The target was a DUF86 domain-containing protein from Myxococcota, possibly just one domain of it.

Target sequence: MGFKEDHPEFQQLVRELMLLRQHNLGFKDGDPQDGLLFFAEAALVCLSLERFVRAVLGADAGEKDTLYNLLQKGVSKGLIRLPWEDQEEGIKKVSAVRNTLLHGNYEQAARDAGCASPAEYFQKQFAGEVESMFKITDHLVKQIDPETGRPRPQEGTRS

Starting minibinder: SKEAEIKRLKKKYARLDKKLDRIMKKIDKEEAKGGNQPKLFRLYQQAMDVGWKLVVVQNKLLKLA

This is the structural model for those sequences.
Amino acid sequence: MGFKEDHPEFQQLVRELMLLRQHNLGFKDGDPQDGLLFFAEAALVCLSLERFVRAVLGADAGEKDTLYNLLQKGVSKGLIRLPWEDQEEGIKKVSAVRNTLLHGNYEQAARDAGCASPAEYFQKQFAGEVESMFKITDHLVKQIDPETGRPRPQEGTRS
Amino acid sequence: SKEAEIKRLKKKYARLDKKLDRIMKKIDKEEAKGGNQPKLFRLYQQAMDVGWKLVVVQNKLLKLA
Repeated sequence: MGFKEDHPEFQQLVRELMLLRQHNLGFKDGDPQDGLLFFAEAALVCLSLERFVRAVLGADAGEKDTLYNLLQKGVSKGLIRLPWEDQEEGIKKVSAVRNTLLHGNYEQAARDAGCASPAEYFQKQFAGEVESMFKITDHLVKQIDPETGRPRPQEGTRS
Repeated sequence: SKEAEIKRLKKKYARLDKKLDRIMKKIDKEEAKGGNQPKLFRLYQQAMDVGWKLVVVQNKLLKLA
């Protein structure tokens, strides 16, 4: 229940994500092919989010639960709250971002975003999607009181 | 100017990166002591916050490139 127990998978993924940030050898001015680094960050932040929600759910997390299922369970049990008034909308948006980042047809994603090409999508939109995923993960991680391992009381909880 | 903003953002990135390094070293030290979980989790919360801010700065630099 919460983060009172050791959760080594989440902690390991966060370590790897932070090491990637610290050893940013691939951040090079004007190199549009650094999209591989964005993909690695996208994978790590998405996995970190999933492992965090699994850690919050504990035994309630099904082995085959998708991110959508995990978020829905976390919200319905009052263990997490996304930064939207409509939680189902938030669950759908986060799940869609994760699916685009990890499994997306980048030509279709570029068209849907109004970009002329996948290269433009990577420069203008993909980086923003990774940023959004980081923001959401940070938002959820901050909701857990380190002393109790449980969510802090939140205004805006709806029944 | 564009050049001045790039210089400012690179400086901010360096400060945040140094802060992250200090947080990760505190995590390493706490784990070596057997790992107090509330303290470790608080440190991981801090690491995520700095990591997110680093991504924001990196994305701003990419838009200016």

All structures and binding outcomes here were predicted by computer, and none was measured.

The first design carried Y13P and V56P. The binder's Tyr13 had hydrogen-bonded to the target's Arg21, and its Val56 had rested against target Glu131. Adding these edits was predicted to make binding much weaker. No reliable pose emerged, probably because proline, which cannot donate a backbone hydrogen bond, disturbed both binder helices.

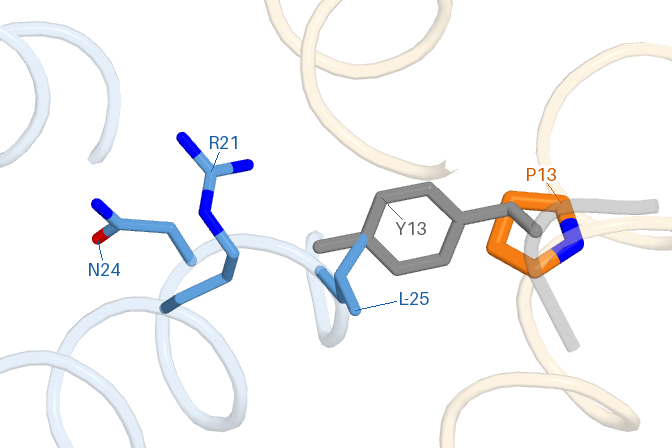
Y13P beside target Arg21, Asn24 and Leu25, with the old side chain gray, the new one orange and target residues blue. Only one of the repeated predictions is pictured each time, with dashes for its possible hydrogen bonds; a bond that most other predictions lack is treated as absent in the text.

Next came Y44F, M48F and G51Y on the starting binder's second helix. Tyr44 had touched target Gln11 and Val14, Met48 had touched target Val14 and Thr137, and Gly51 had only grazed the surface. Their predicted effect was to strengthen binding, and this design became the current lead. Phe44 additionally reached target Phe10, while Phe48 nestled among target Phe10, Leu13, Val14, Leu17, Phe134, Thr137 and Asp138. Tyr51 lay against target Leu17 and Phe134 and hydrogen-bonded to target Arg21 and Glu41. Together, the rings seemed to fill a largely hydrophobic groove more completely.

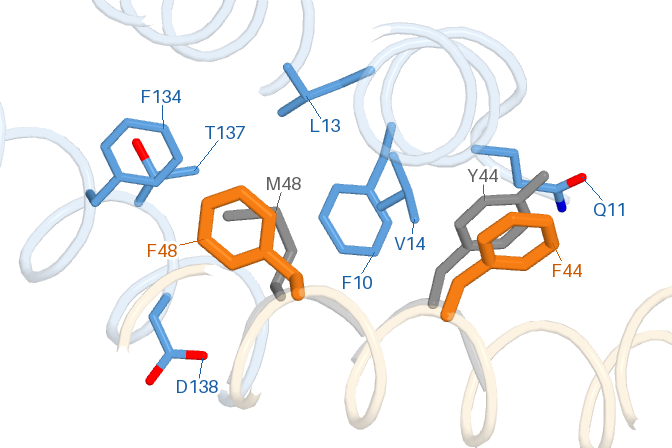
M48F and Y44F with target Phe10, Val14, Phe134 and Thr137.

F41Q and V55T replaced the lead's Phe41, which sat among target His7, Phe10, Val141, Ile144 and Pro146, and Val55, which met target Glu131 and Phe134. So edited, the binder was expected to bind less strongly. Gln41 kept only target His7 and added a hydrogen bond to target Gln11, while Thr55 shifted to target Phe38. The new bond apparently did not repay the lost nonpolar packing.

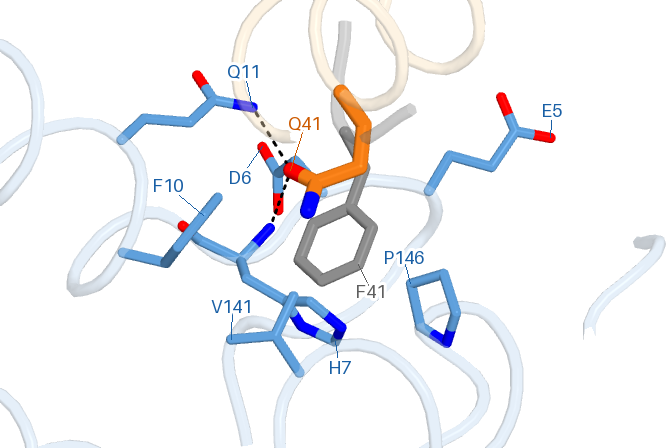
F41Q with target His7, Phe10, Gln11, Val141 and Pro146.

Q37K, F44H and Q58V followed. Gln37 had brushed target Lys4 and Asp6, Phe44 had covered target Phe10, Gln11 and Val14, and Gln58 had hydrogen-bonded to target Arg21 and touched target Phe27. The variant's predicted affinity was far lower than the current lead's. It found no dependable pose. Polar histidine may have suited the greasy patch poorly, and valine could not keep Gln58's hydrogen bond.

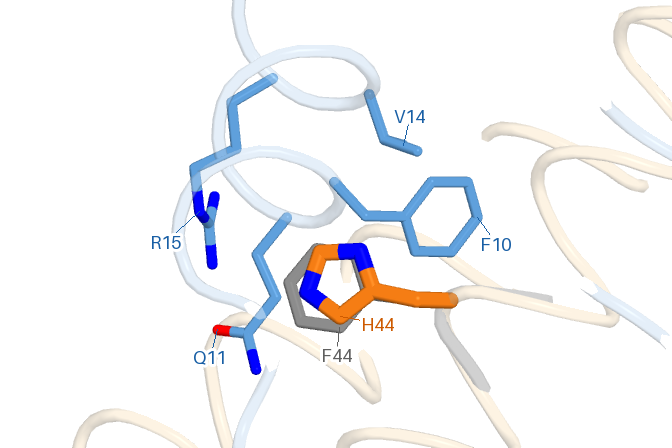
F44H, laid onto the earlier design's pose, with target Phe10, Gln11 and Val14.

V56P was then paired with L61Q, where Val56 had contacted target Glu131 and Leu61 target Gly30. The prediction: a much worse binder. The model could not place it with confidence. As in the first design, proline within the second helix was the likely culprit.

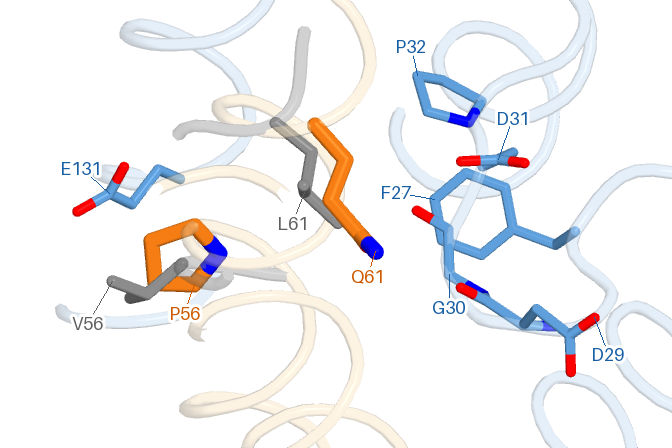
L61Q and V56P, laid onto the earlier design's pose, with target Phe27, Gly30 and Glu131.

Y51N and L54Q changed Tyr51, with its packing and its hydrogen bonds to target Arg21 and Glu41, and Leu54, which leaned on that arginine. Making these edits was predicted to weaken binding. Gln54 still touched target Arg21, and Asn51 still bonded to it. Asn51 met target Met18 but lost Leu17, Glu41 and Phe134, so it was probably too short to span the groove.

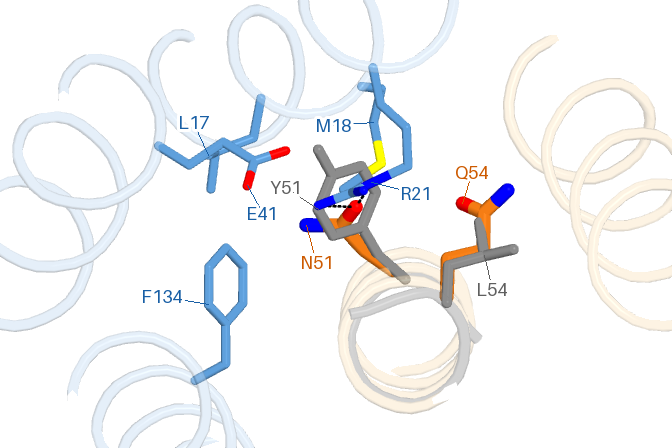
Y51N and L54Q with target Leu17, Met18, Arg21, Glu41 and Phe134.

P38I and Q58E altered Pro38, which lay against target Pro146 and Glu147, and Gln58, the partner of target Arg21 and Phe27. What they did to computed binding was weaken it sharply. No trustworthy pose was obtained. The earlier contacts did not explain this, since glutamate might have paired well with arginine.

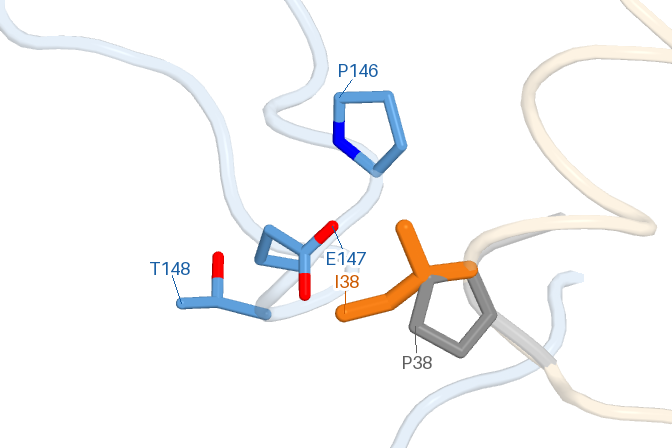
P38I, laid onto the earlier design's pose, with target Pro146, Glu147 and Thr148.

The next design combined Q45N, F48P and L62V. Gln45 had hydrogen-bonded to the backbone of target Val141, Phe48 had filled the groove, and Leu62 had skimmed target Pro32, Phe38 and Ala127. Thus edited, the binder was predicted to bind far less strongly. Its pose was uncertain. Proline presumably both emptied the pocket and strained the helix.

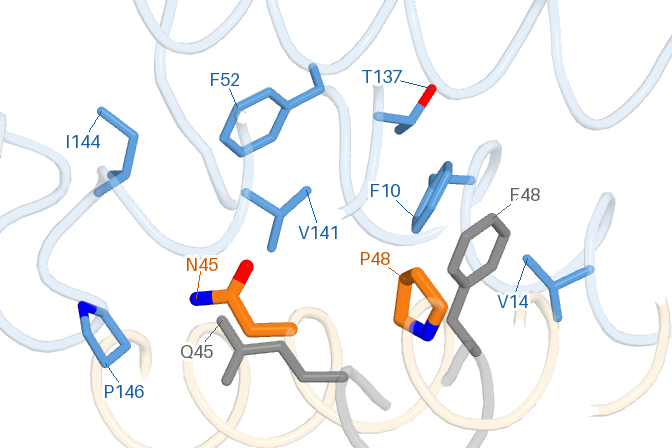
F48P and Q45N with target Phe10, Val14, Thr137 and Val141.

L20E, F44D and L62Q were tried together. Leu20 had packed against target Met18, Phe44 against target Phe10, Gln11 and Val14, and Leu62 had made only glancing contact. Modelled affinity fell far below the current lead's. No convincing complex formed, plausibly because burying carboxylates against nonpolar side chains is costly.

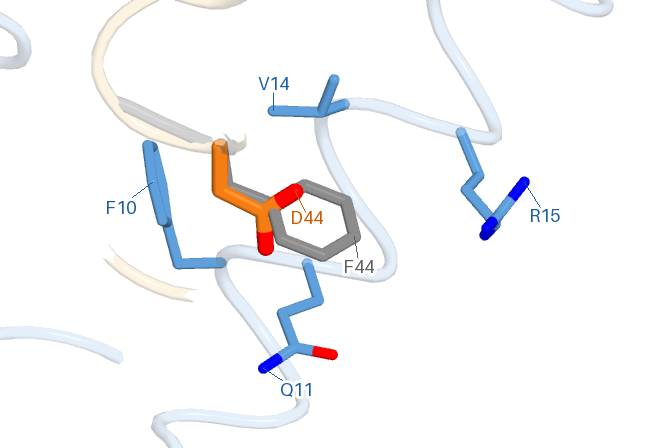
F44D, laid onto the earlier design's pose, with target Phe10, Gln11, Val14 and Arg15.

Q46K and W52Y changed Gln46, which had no steady partner, and Trp52, which lay on target Phe134 and Lys135. The prediction: a better binder, and it became the current lead, retaining Phe44, Phe48 and Tyr51. Tyr52 kept both contacts and added target Asp138, which the binder's Asp49 now also touched. Lys46 made no lasting contact. The smaller ring may have fitted better, or the extra positive charge may have helped near the target's acidic residues.

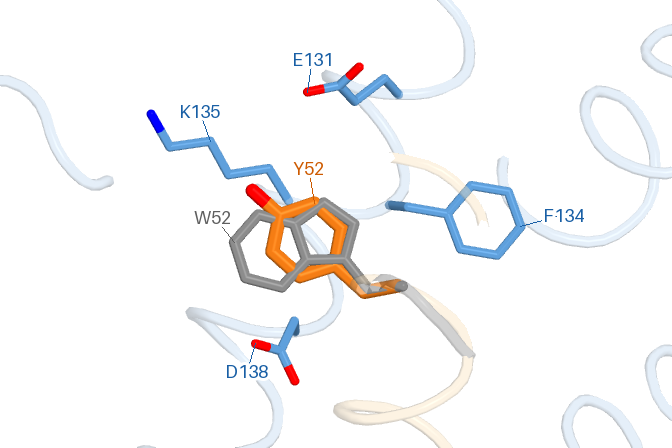
W52Y with target Glu131, Phe134, Lys135 and Asp138.

Y13E, Y51F and V56I were made on this lead. Tyr13 had bonded to target Arg21 and touched Phe27, Tyr51 had lain in the groove bonded to target Glu41, and Val56 had met target Glu131. Adding them was expected to make binding much weaker. Glu13 held no steady contact, and Phe51 stayed in the groove without the hydrogen bond, while Ile56 kept its partner. The loss of either tyrosine's interactions could have been responsible.

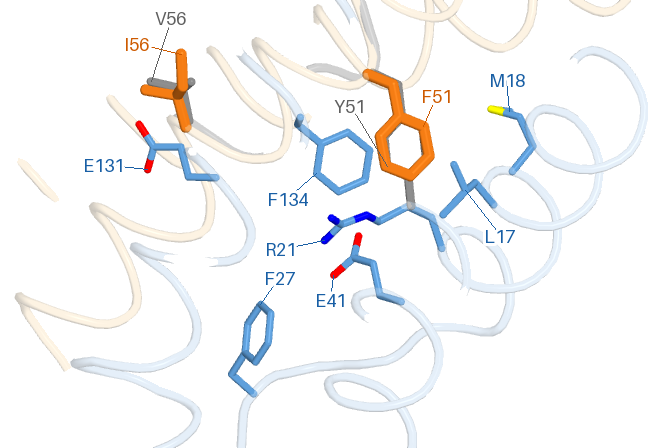
Y51F and V56I with target Leu17, Arg21, Glu41, Glu131 and Phe134.

Q45I and F48L replaced Gln45, hydrogen-bonded to the backbone of target Val141 and Ile144, and the groove-filling Phe48. Their computed effect was to weaken binding greatly. Both new side chains touched only target Val141, so the backbone bonds and the deep packing were gone. Hydrophobicity alone seemed insufficient without the right shape and bonding groups.

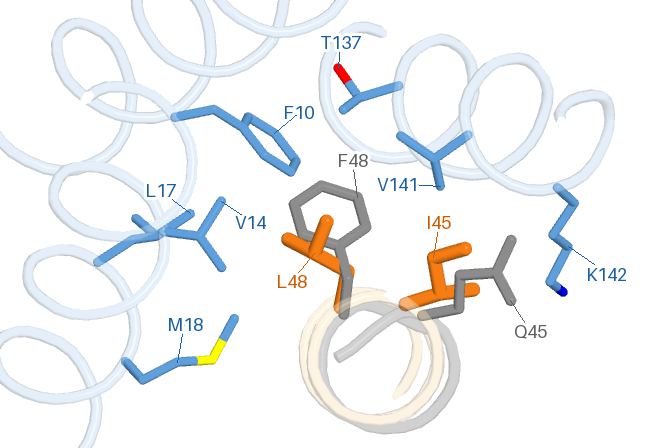
F48L and Q45I with target Phe10, Val14, Leu17, Thr137 and Val141.

M24A and Q45E changed Met24, which spanned target Val14, Arg15 and Met18, and again the backbone-bonding Gln45. With these edits, the binder was predicted to bind less strongly. Ala24 reached only target Met18. Glu45 touched target Val141 and Lys142 but lost the hydrogen bonds, probably because a carboxylate cannot donate to backbone carbonyls.

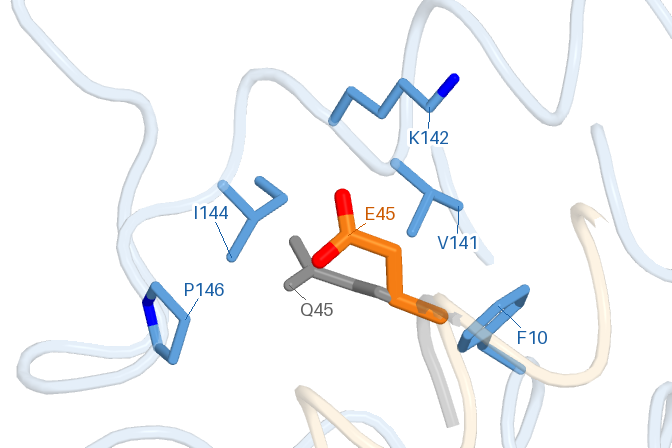
Q45E with target Val141, Lys142, Ile144 and Pro146.

Y13F, P38Y and L61T came next. Tyr13 had engaged target Arg21 and Phe27, Pro38 had touched target Glu147, and Leu61 had grazed target Gly30 and Pro32. Predicted affinity was much lower than the current lead's. Phe13 kept its packing without the hydrogen bond, Tyr38 met target Pro146 and bonded to the Glu147 backbone, and Thr61 had no steady partner. The missing hydroxyl at position 13 may have mattered, as may slight loosening around the binder's Phe44 and Phe48.

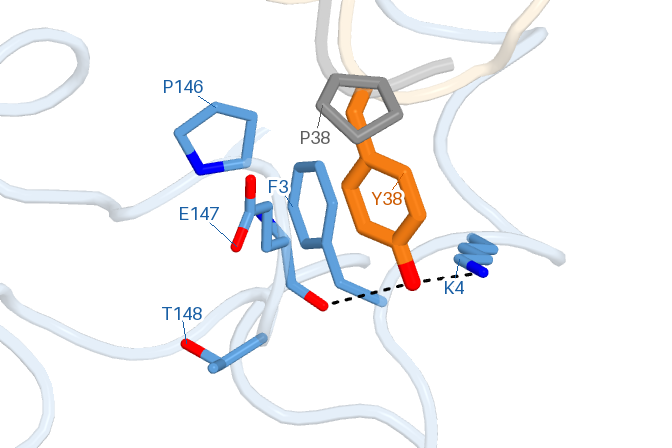
P38Y with target Phe3, Pro146, Glu147 and Thr148.

A47E and N59A altered Ala47, only just touching target Val14, and Asn59, hydrogen-bonded to target Glu131 and the backbone of Ala127. The modelled result: a far worse binder. It had no well-defined pose. Alanine could not make those side-chain bonds, and glutamate may have put charge too near the hydrophobic groove.

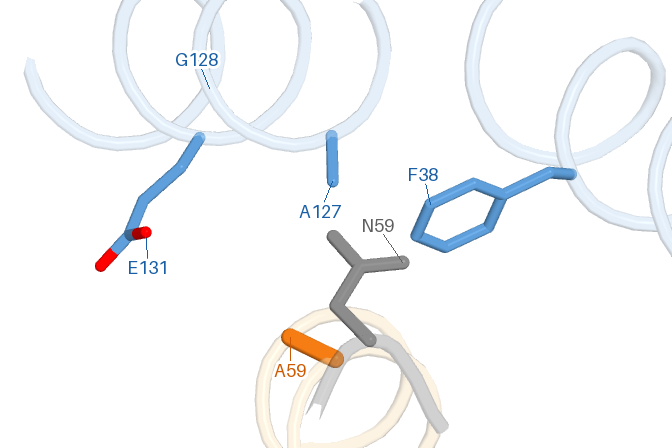
N59A with target Phe38, Ala127, Gly128 and Glu131.

F41Q, F48Y and L62K changed Phe41 in its patch around target Val141 and Pro146, Phe48 in the groove, and Leu62 against target Pro32. Introducing them was predicted to make binding far weaker. Gln41 again bonded to target Gln11 but packed less widely, Tyr48 lost target Leu13 and Phe134, and Lys62 made only faint contact. Polar groups appeared to fit these nonpolar sites poorly.

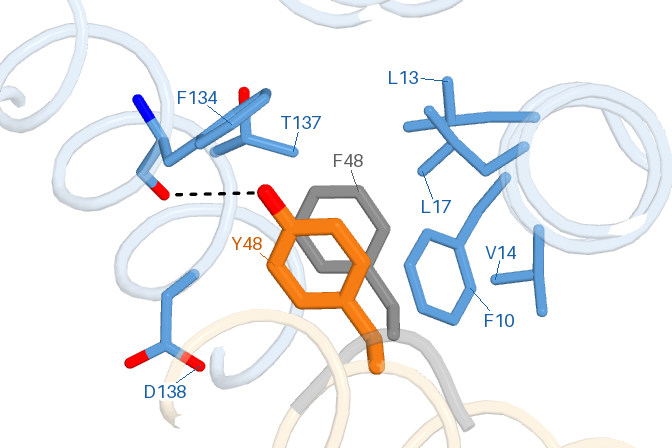
F48Y with target Phe10, Leu13, Val14, Leu17 and Phe134.

Y13L, P38A and F41I replaced Tyr13 at target Arg21 and Phe27, Pro38 at target Glu147, and the broadly packed Phe41. What they did to predicted binding was weaken it markedly. Ala38 still met the target's loop at Pro146 and Glu147, but Leu13 scarcely reached the target and Ile41 touched only target Phe3 and Pro146. Aliphatic side chains seemingly lacked the reach of the rings.

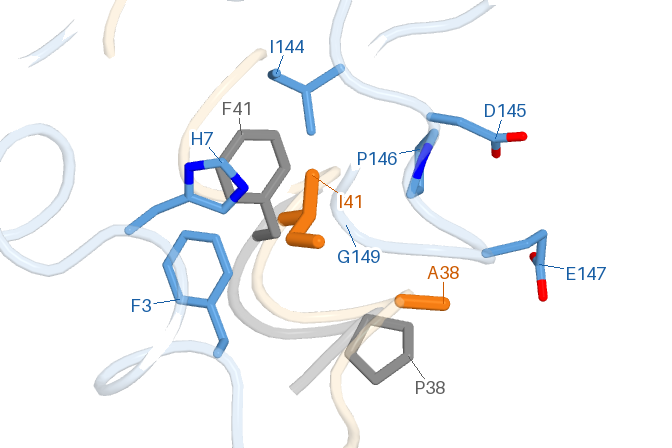
F41I and P38A with target Phe3, His7, Ile144, Pro146 and Glu147.

P38H and F48W changed Pro38, beside target Glu147, and Phe48 in its pocket. So edited, the binder was expected to bind much less strongly. His38 bonded to the backbone of target Pro146. Trp48 lost target Leu13 but reached target Val45 and Ser48 and bonded to the backbone of target Phe134. These richer contacts did not explain the drop, though tryptophan may have been too bulky or Pro38 may have helped start the helix.

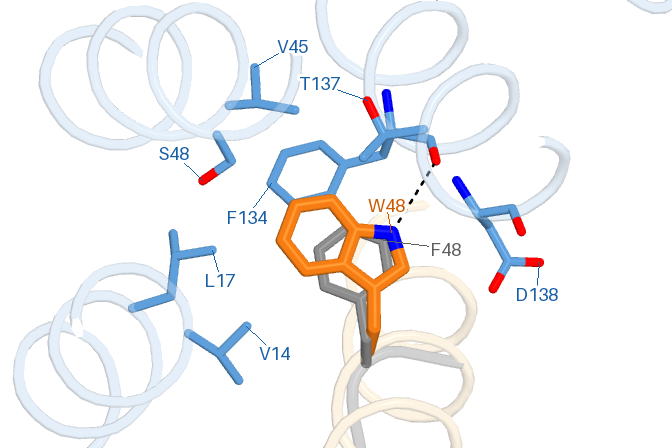
F48W with target Val14, Leu17, Val45, Ser48 and Phe134.

The best design overall carried Y44F, M48F and G51Y together with Q46K and W52Y. It had a confidently modelled interface and was predicted to bind far better than the start.

Final sequence: SKEAEIKRLKKKYARLDKKLDRIMKKIDKEEAKGGNQPKLFRLFQKAFDVYYKLVVVQNKLLKLA

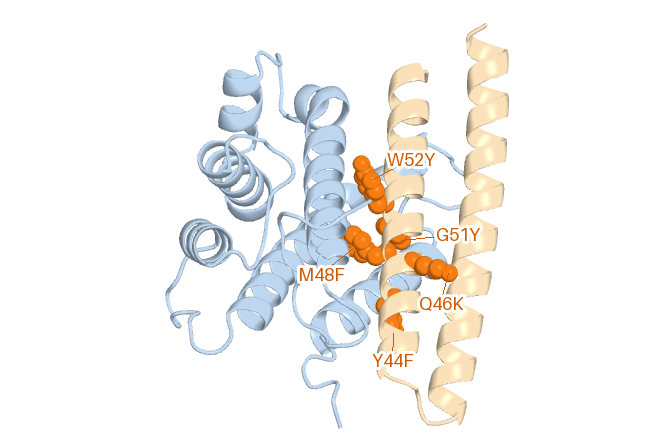
The final complex, with the target pale blue, the binder pale orange and the side chains that differ from the start as orange spheres.

Because edits always came in groups, preferences at single positions remained inferences. The predictions favored an aromatic stripe along the binder's second helix. Phe41 covered the target's Val141, Ile144 and Pro146, Phe44 covered its Phe10 and Val14, and Phe48 filled the pocket by its Leu13, Leu17 and Phe134. Tyr51 combined groove packing with a hydrogen bond to target Glu41, and Tyr52, introduced with Lys46, lay over target Lys135 and Asp138.

Around that stripe, the predictions favored hydrogen-bonding side chains: Tyr13 for target Arg21, Gln45 for the backbone of target Val141 and Ile144, and Asn59 for target Ala127 and Glu131. Leu20 and Met24 added nonpolar packing against target Met18. Salt bridges, never tested by an edit, joined binder Asp28 and Glu31 to target Arg15, binder Arg42 to target Glu147, and binder Asp49 to target Lys142.

The predictions disfavored designs with new prolines inside the helices, polar replacements for Phe41 or Phe44, a smaller, larger or more polar residue in place of Phe48, or any of the substitutions tried for Tyr13, Pro38, Gln45, Tyr51 and Gln58.